# Mutational analysis of a minibinder against a LysR substrate-binding domain

The target is a LysR substrate-binding domain-containing protein from Microbacteriaceae.

Target sequence: MPEPRPEPLRVAFVPGVTPTKWERIWRERRPRGRIDLTPMTQADALTALRDGTAHMALLRDTSATDDWHAIPLYREAAVVVAPKDSPVADRAAPTLEDLADETVLPVDLLDGTGEDAVALVAANVGVAVMPQSVARAQSRKDVVARILAGGPDTGISLVWPIDDPHPLADEFIGIVRGRTANSSR

Starting minibinder sequence: MEEKRYRLKGPDYDLEMTEEEYKIFLEDAKTQLETGISGQYLPNDPEELIEVLKNAGIEDEFKEEIEKLK

Folding the sequences together gives this model.
């Protein structure tokens, strides 16, 4: 009896992650298996892991637990997003002290994409601190992003349940950790 | 019309990128030289990143950032 083909490996990824290179490597190396990469908020990705609708997730600032493996993949710097004509935008390297007189808007990356915060910045309500990749995805002509000195960097990890991993999980792990992808040492 | 591709190759990496991925790489490279924080496709060590940029022939695009590391 031939082995049944495994269902597609379903991987959720959060705002700021760009998995296109890894998906391209997958298709080159594993034409018989399928991978489905789906953008989600962090909250939705966590829910998908818990209920099994995703087999793995690329999550921000998530550590291993008794229930999950987590492999750190990379970190990224924080930026401040500010109106282009603002005092913060005039600084090449703003510091946390430079934000002391600014309204610092909350950025909801648990349930959101940063879009709402950037819209308020563009309306001159305040400034927002977010990962560089999130700001890049939300770029617009009327705001700028500046690396924030002393700002909180964040990390992206590959996360999956310890029990009963998908048969193709090890192949994706190898891709995101592989030297041909120029991953961290 | 075929999408332009960029390839960066070194001892421990071989990276082929679309133009959009390359723009992200350039921004992340600047960030790593300024902050030490690596990003998705970069080596963790700034000295190693400088070698990647030299091998790709684009070190001059980062002269100011590299000077600040001295």
């Amino acid at each position: 009896m031939p082995e049944p083909r495994p269902e597609p490996l379903r991987v959720a990824f959060v705002p700021g992650v760009t998995p296109t290179k890894w998906e391209r490597i997958w298709r080159e190396r594993r034409p018989r298996g399928r991978i489905d990469l789906t953008p989600m908020t962090q909250a939705d990705a966590l829910t998908a892991l818990r209920d099994g609708t995703a087999h793995m997730a690329l999550l921000r600032d998530t550590s291993a637990t008794d229930d999950w493996h987590a492999i750190p993949l990379y970190r990224e710097a924080a930026v401040v997003v500010a109106p282009k004509d603002s005092p913060v935008a005039d600084r090449a390297a703003p510091t946390l002290e430079d934000l002391a007189d600014e309204t610092v808007l909350p950025v909801d990356l648990l349930d959101g994409t940063g879009e709402d915060a950037v819209a308020l910045v563009a309306a001159n309500v305040g400034v927002a601190v977010m990962p560089q990749s999130v700001a890049r995805a939300q770029s617009r002509k009327d705001v700028v992003a500046r690396i924030l000195a002393g700002g909180p960097d964040t990390g992206i990890s590959l996360v999956w349940p310890i029990d009963d991993p998908h048969p193709l999980a090890d192949e994706f792990i190898g891709i995101v950790r592989g030297r041909t992808a120029n991953s961290s040492r | 019309m075929e999408e332009k591709r960029y390839r960066l190759k070194g001892p421990d990496y071989d990276l082929e990128m679309t133009e959009e991925e390359y723009k992200i790489f350039l921004e992340d490279a600047k960030t790593q030289l300024e902050t030490g924080i690596s990003g998705q496709y970069l080596p963790n060590d700034p000295e190693e990143l400088i070698e990647v940029l030299k091998n790709a022939g684009i070190e001059d695009e980062f002269k100011e950032e590299i000077e600040k590391l001295k």

All structures and effects described here are computed rather than measured, and each outcome comes from comparing predicted interfaces.

## The binder's interface loop and first helix

Tyr41His is predicted to impair binding severely relative to the starting design, which serves as the template until a mutant outperforms it. In the template, this loop tyrosine hydrogen-bonds to the backbone of target Thr18 and rests against target Lys21. The smaller histidine may reproduce neither contact, although the mutant cannot be placed reliably enough to tell.

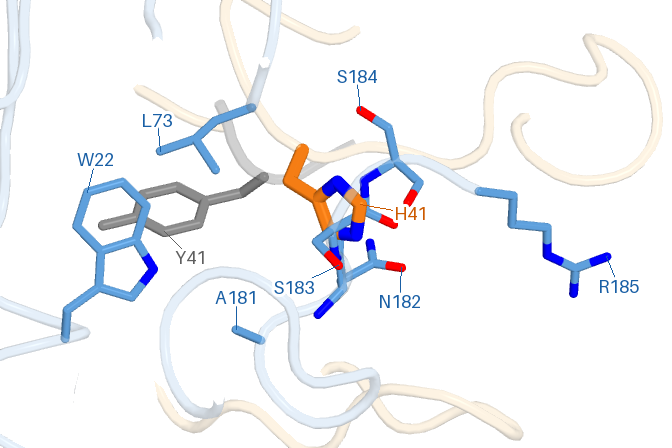
Tyr41His is overlaid on the template pose near target Trp22, Leu73 and Ala181 to Arg185, with the old side chain gray, the new one orange and target residues blue. The close-ups each come from a single predicted structure, whose polar contacts are dashed; the text goes by what most predictions agree on, which may be fewer bonds.

Glu21Ile also underperforms in silico by a wide margin. Glu21, in the binder's first helix, forms a hydrogen bond with target Thr20 and a salt bridge with target Arg24. Isoleucine can make neither, which plausibly explains why no dependable binding mode emerges.

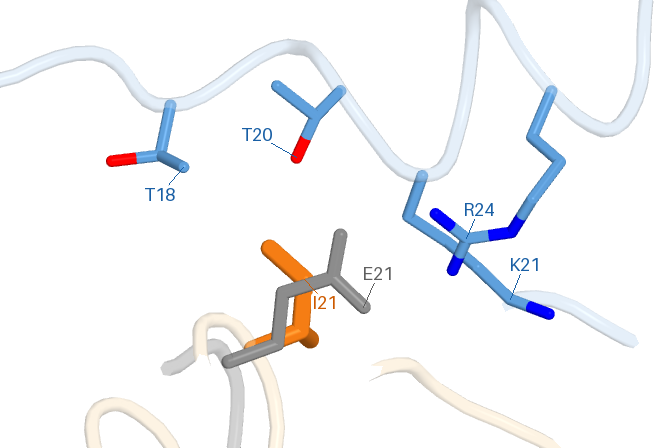
Glu21Ile is overlaid on the template pose beside target Thr18, Thr20, Lys21 and Arg24.

For Asp28Phe + Gly39Ala + Tyr41Glu + Pro43Val, predicted binding is much weaker. The mutant gives up the helical aspartate that pairs with target Arg136, along with the Tyr41 ring. It also adds a methyl group at Gly39, whose backbone hydrogen-bonds to that of target Arg75, while Pro43 has no stable contact to lose. The pose is uncertain, and the effects cannot be separated.

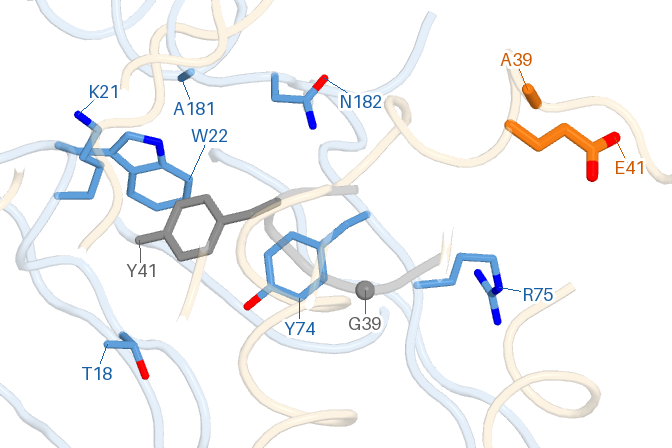
Tyr41Glu and Gly39Ala are overlaid on the template pose near target Thr18, Lys21, Trp22, Tyr74 and Arg75.

Ile37Trp + Asn44Thr + Glu48Tyr comes out behind in the prediction. Of these positions, only Ile37 consistently touches the target in this template, nestling against Arg75, Glu76, Ala77 and Asp153. Tryptophan may be too bulky there, but the modelled complex is unreliable and the other mutations could contribute.

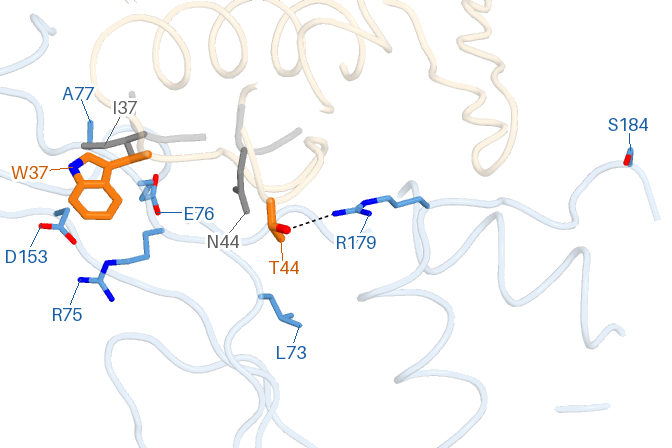
Ile37Trp and Asn44Thr are shown with target Leu73, Arg75, Glu76, Ala77, Asp153 and Arg179.

Glu34Tyr is predicted to be strongly deleterious. Glu34, in the first helix, only grazes target Ile147, and the tyrosine mutant has no well-defined position on the target. So marginal an original contact does not explain an effect this large.

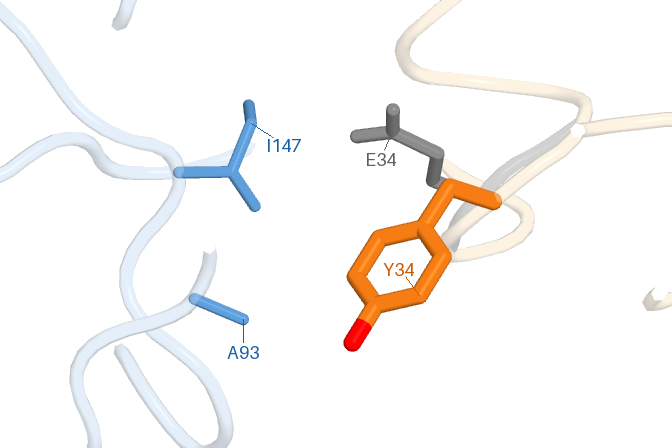
Glu34Tyr is overlaid on the template pose near target Ala93 and Ile147.

Thr31Glu + Ile37Asn + Gln40Leu + Tyr41Phe falls far behind in the prediction. In the template, helical Thr31 hydrogen-bonds to target Gln132 and contacts Ile147. Gln40 lies against target Thr18, Trp22 and Tyr74, hydrogen-bonding to Tyr74 and the Thr18 backbone. The mutant strips the polar groups from positions 40 and 41, makes position 37 polar and puts a charge at 31. Any of these could account for its poorly determined pose.

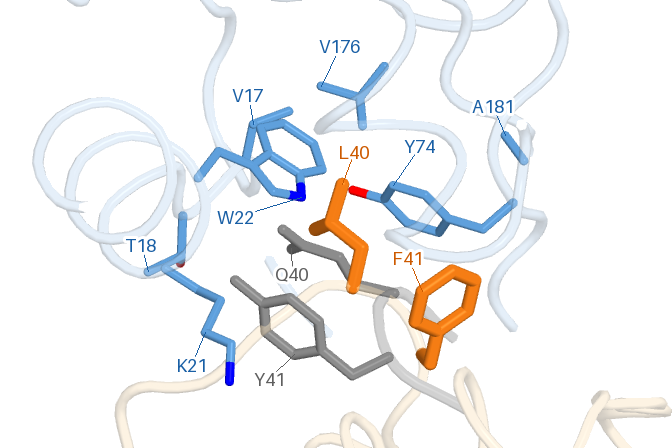
Gln40Leu and Tyr41Phe are shown among target Thr18, Lys21, Trp22 and Tyr74.

## The binder's second strand and adjoining positions

Predicted binding is far weaker with Tyr13Phe + Asp14Glu + Glu27Arg + Leu42Met, and no trustworthy complex results. Strand residues Tyr13 and Asp14 merely brush target Arg179 and Thr180, respectively, and Leu42 makes no lasting contact. Helical Glu27 lies against target Gln132 and forms a salt bridge with Arg136. Reversing that charge is the likeliest cause, though it is not tested alone.

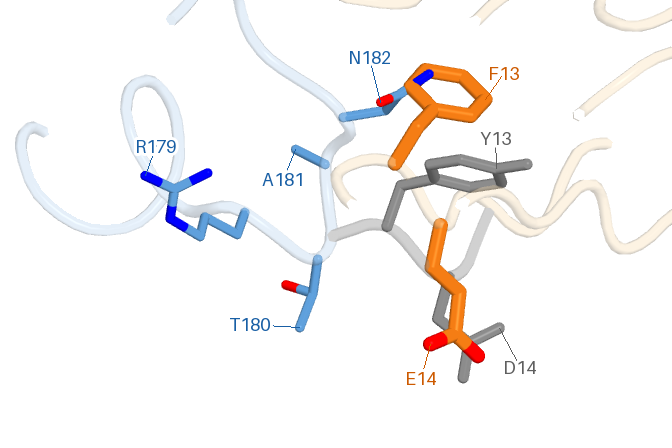
Asp14Glu and Tyr13Phe are overlaid on the template pose beside target Arg179, Thr180, Ala181 and Asn182.

Thr18Asn is predicted to improve binding and becomes the template. At this binder loop position, threonine and asparagine alike make only glancing contact with target Arg24. Elsewhere, the backbone hydrogen bond between binder Gly39 and target Arg75 disappears, so the contacts do not account for the gain.

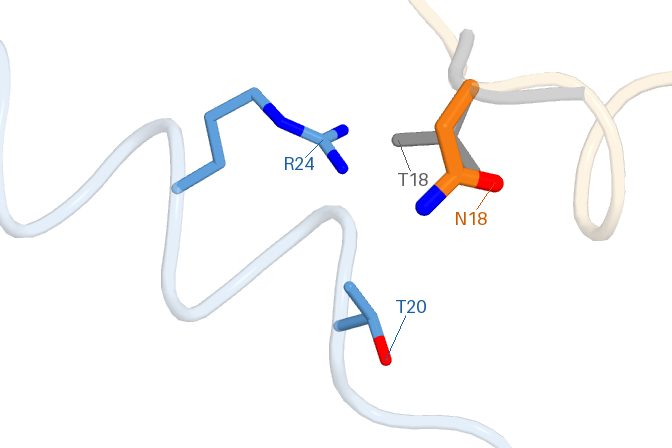
Thr18Asn on the binder is shown near target Thr20 and Arg24.

Glu21Leu + Glu27Met + Gln40Lys underperforms the new template heavily in silico. It removes the acids that pair with target Arg24 and Arg136, and replaces the glutamine beside target Trp22 and Tyr74 with a positively charged residue. The model cannot settle on a binding mode. Such a shift in charge probably suits this basic surface poorly, and the result is consistent with Glu21Ile.

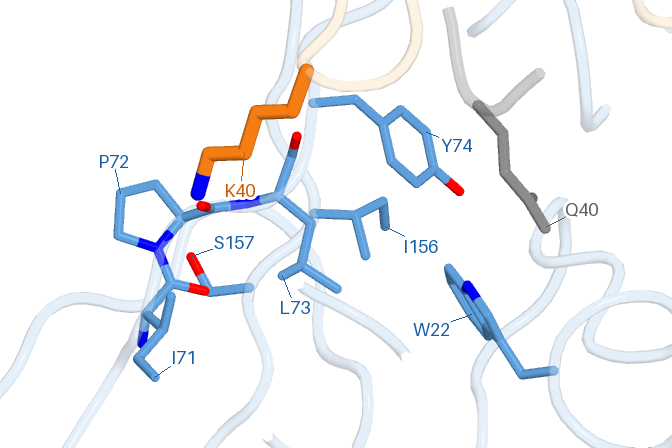
Gln40Lys is overlaid on the template pose near target Trp22, Leu73, Tyr74 and Ile156.

## Positions in and around the binder's contact surface

Gln32Phe is predicted to be deleterious. Neither glutamine nor phenylalanine at this first-helix position maintains contact with the target, so the contacts offer no explanation.

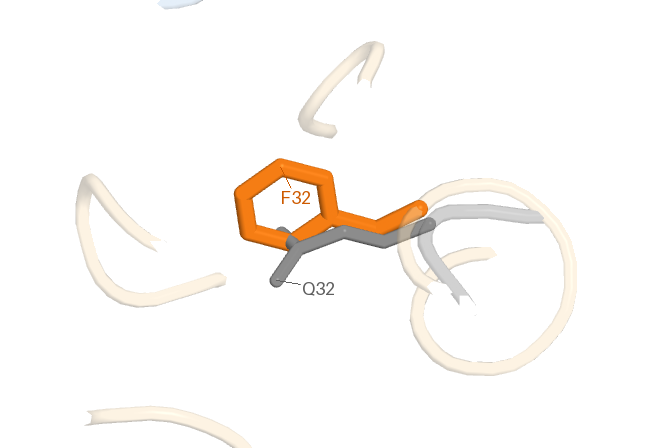
Gln32Phe is shown, with no target residue near enough to be drawn.

Arg7Gln + Leu15Glu + Glu34Lys + Leu42Lys outperforms the template in silico and replaces it. On the second strand, Leu15 rests against target Lys21, whereas Glu15 forms a salt bridge with it. This charge pairing is a plausible source of the gain, but it is not isolated. Lys34 skims target Ile147, and positions 7 and 42 remain without stable contacts. Binder Gly39 regains its backbone hydrogen bond to target Arg75, while Gln40 loses its packing against target Thr18.

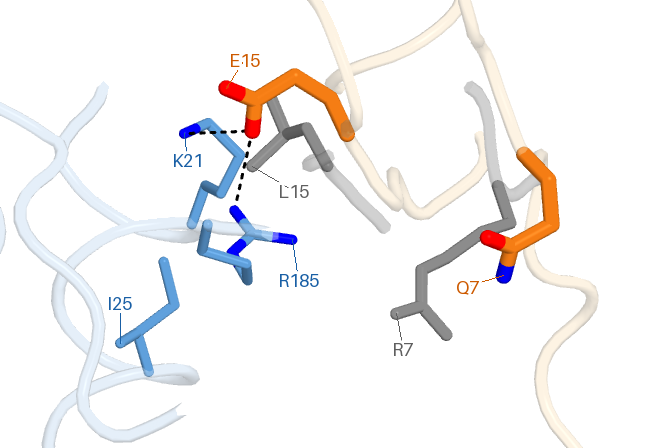
Leu15Glu and Arg7Gln are shown with target Lys21, Ile25 and Arg185.

Glu15Leu + Glu27Lys + Lys34Tyr + Ile37Val is predicted to impair binding greatly. It removes the new salt bridge to target Lys21, puts a positive charge opposite target Arg136 and shortens the side chain beside target Arg75. It also repeats the tyrosine at position 34 that was unfavorable alone. With several likely liabilities and no credible pose, the loss cannot be assigned to one mutation.

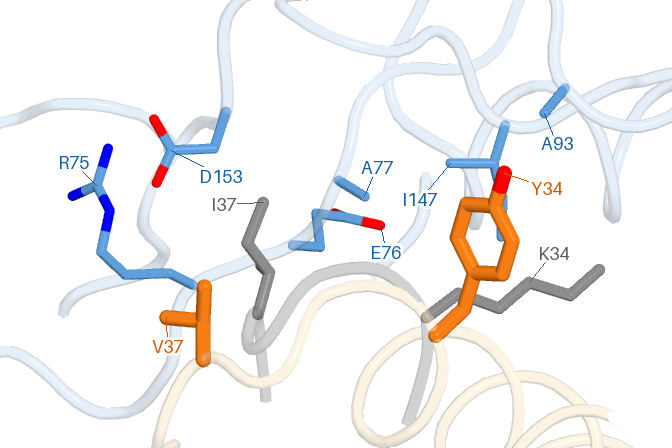
Ile37Val and Lys34Tyr are overlaid on the template pose near target Arg75, Glu76, Ala77, Ile147 and Asp153.

Gln32Phe, applied to the current template, is predicted to be neutral and is not retained. Position 32 again has no persistent contact. Elsewhere, binder Glu15 adds packing against target Lys21, and Tyr41 gains contact with target Thr18 and a hydrogen bond to the Lys21 backbone, without net benefit. The effect of this mutation thus appears to depend on the surrounding sequence.

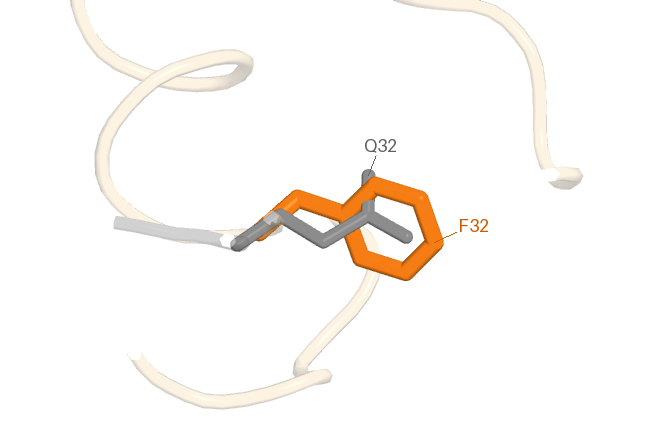
Gln32Phe is shown on the current template, with no target residue within drawing range.

Gln32Phe + Pro46Lys + Val52Ile comes out ahead in the prediction, and all three mutations enter the template. None of these positions has a stable target contact before or after, but the binder shifts on the target. Binder Asp12 gains a backbone hydrogen bond to target Arg179, and Glu15 lies against target Lys21. Meanwhile, Gln40 loses its hydrogen bond to target Tyr74, and Tyr41 loses its bond to the target Thr18 backbone. Because Gln32Phe alone is neutral here, the benefit probably requires one or both second-helix mutations, perhaps through their effect on the binder's shape.

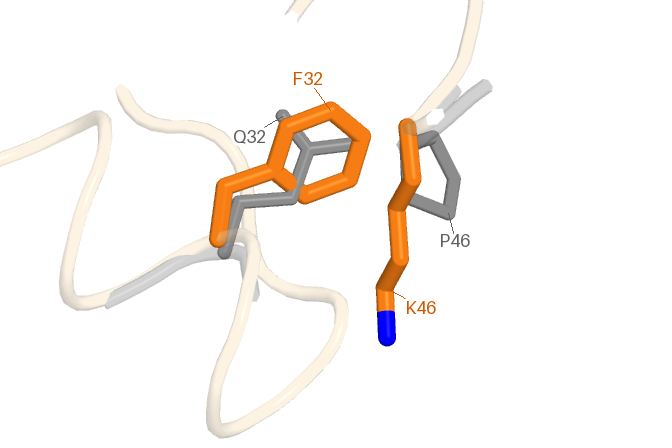
Gln32Phe and Pro46Lys are shown, neither close enough to the target for its residues to appear.

## The target's Trp22 patch and C-terminal tail

With Asp14Val + Glu27Thr + Gln40Phe, predicted binding is much weaker. Val14 contacts target Ala181, where Asp14 only skirted the tail. Thr27 has no salt bridge to target Arg136 and scarcely reaches it or Gln132. Phe40 sits against target Lys21, Trp22 and Tyr74, but lacks the glutamine's hydrogen bond to the target Thr18 backbone. Binder Glu21 and Tyr41 also lose their packing against target Lys21. The added nonpolar contacts apparently fail to offset these losses.

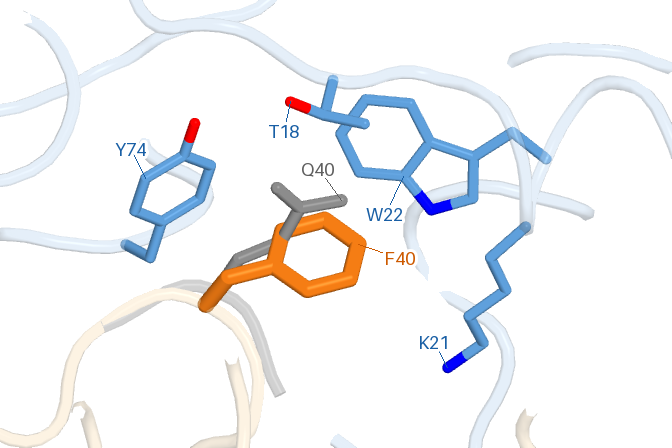
Gln40Phe is shown with target Thr18, Lys21, Trp22 and Tyr74.

Asp12Trp + Glu16Arg + Gln40Ala + Glu48Lys is predicted to be highly deleterious. In the template, loop residue Asp12 and second-helix residue Glu48 both form salt bridges with target Arg179. The mutant removes one charge, reverses the other and truncates Gln40. Strand residue Glu16 hydrogen-bonds through its backbone to target Arg24 and lies near target Glu28. Arginine might relieve the repulsion from Glu28, but the pose is too uncertain to reveal any such benefit.

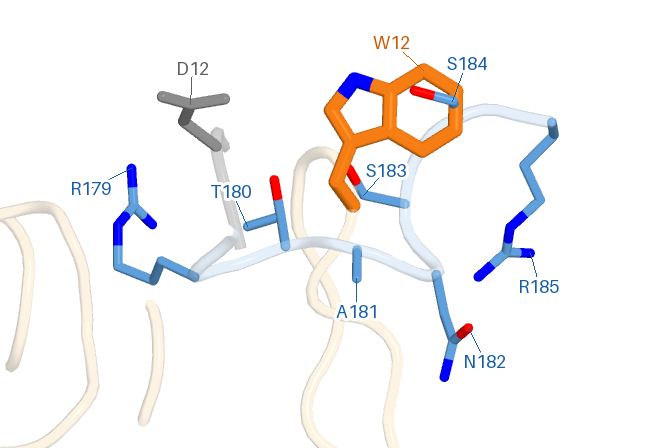
Asp12Trp is overlaid on the template pose beside target residues Arg179 to Arg185.

## What the predictions favor at this target

The best design carries Arg7Gln + Leu15Glu + Thr18Asn + Gln32Phe + Glu34Lys + Leu42Lys + Pro46Lys + Val52Ile. It far outperforms the starting design in silico, and its interface is predicted with confidence.

Final minibinder sequence: MEEKRYQLKGPDYDEEMNEEEYKIFLEDAKTFLKTGISGQYKPNDKEELIEILKNAGIEDEFKEEIEKLK

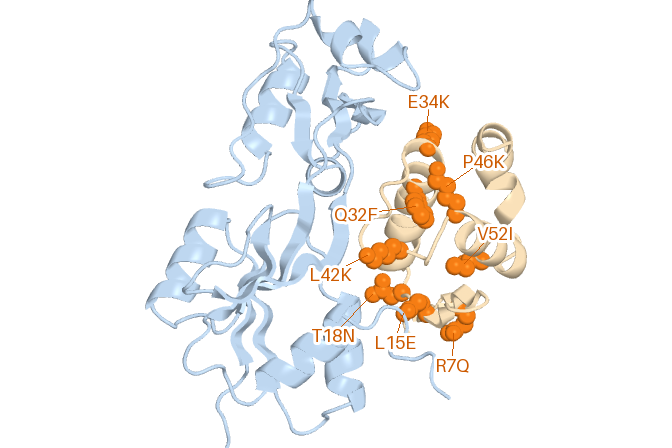
The whole final complex is shown with the target pale blue, the binder pale orange and side chains that differ from the start as orange spheres.

The predictions favor acidic binder residues facing the target's basic side chains: Glu21 at Arg24, Glu15 at Lys21, Glu27 and Asp28 at Arg136, and Asp12 and Glu48 at Arg179. Among these, only Glu21 is tested by a single mutation, so the case for the others rests on combined mutants and modelled contacts.

They also favor keeping the binder's interface loop: the branched aliphatic Ile37 against target Arg75 to Ala77, Gly39 paired with the Arg75 backbone, Gln40 bonded to the target Thr18 backbone beside Trp22 and Tyr74, and the Tyr41 ring against target Lys21. In the first helix, the small polar Thr31 engages target Gln132 and Ile147, while Ile24 lies against target Thr18 and Arg136.

The changes to avoid are neutralizing or reversing the paired acids, replacing Ile37, Gln40 or Tyr41, and placing tyrosine at position 34, since every mutant that does so underperforms in silico. The predicted gains instead come with mutations at the margins of the interface or away from it, which leave these central side chains in place.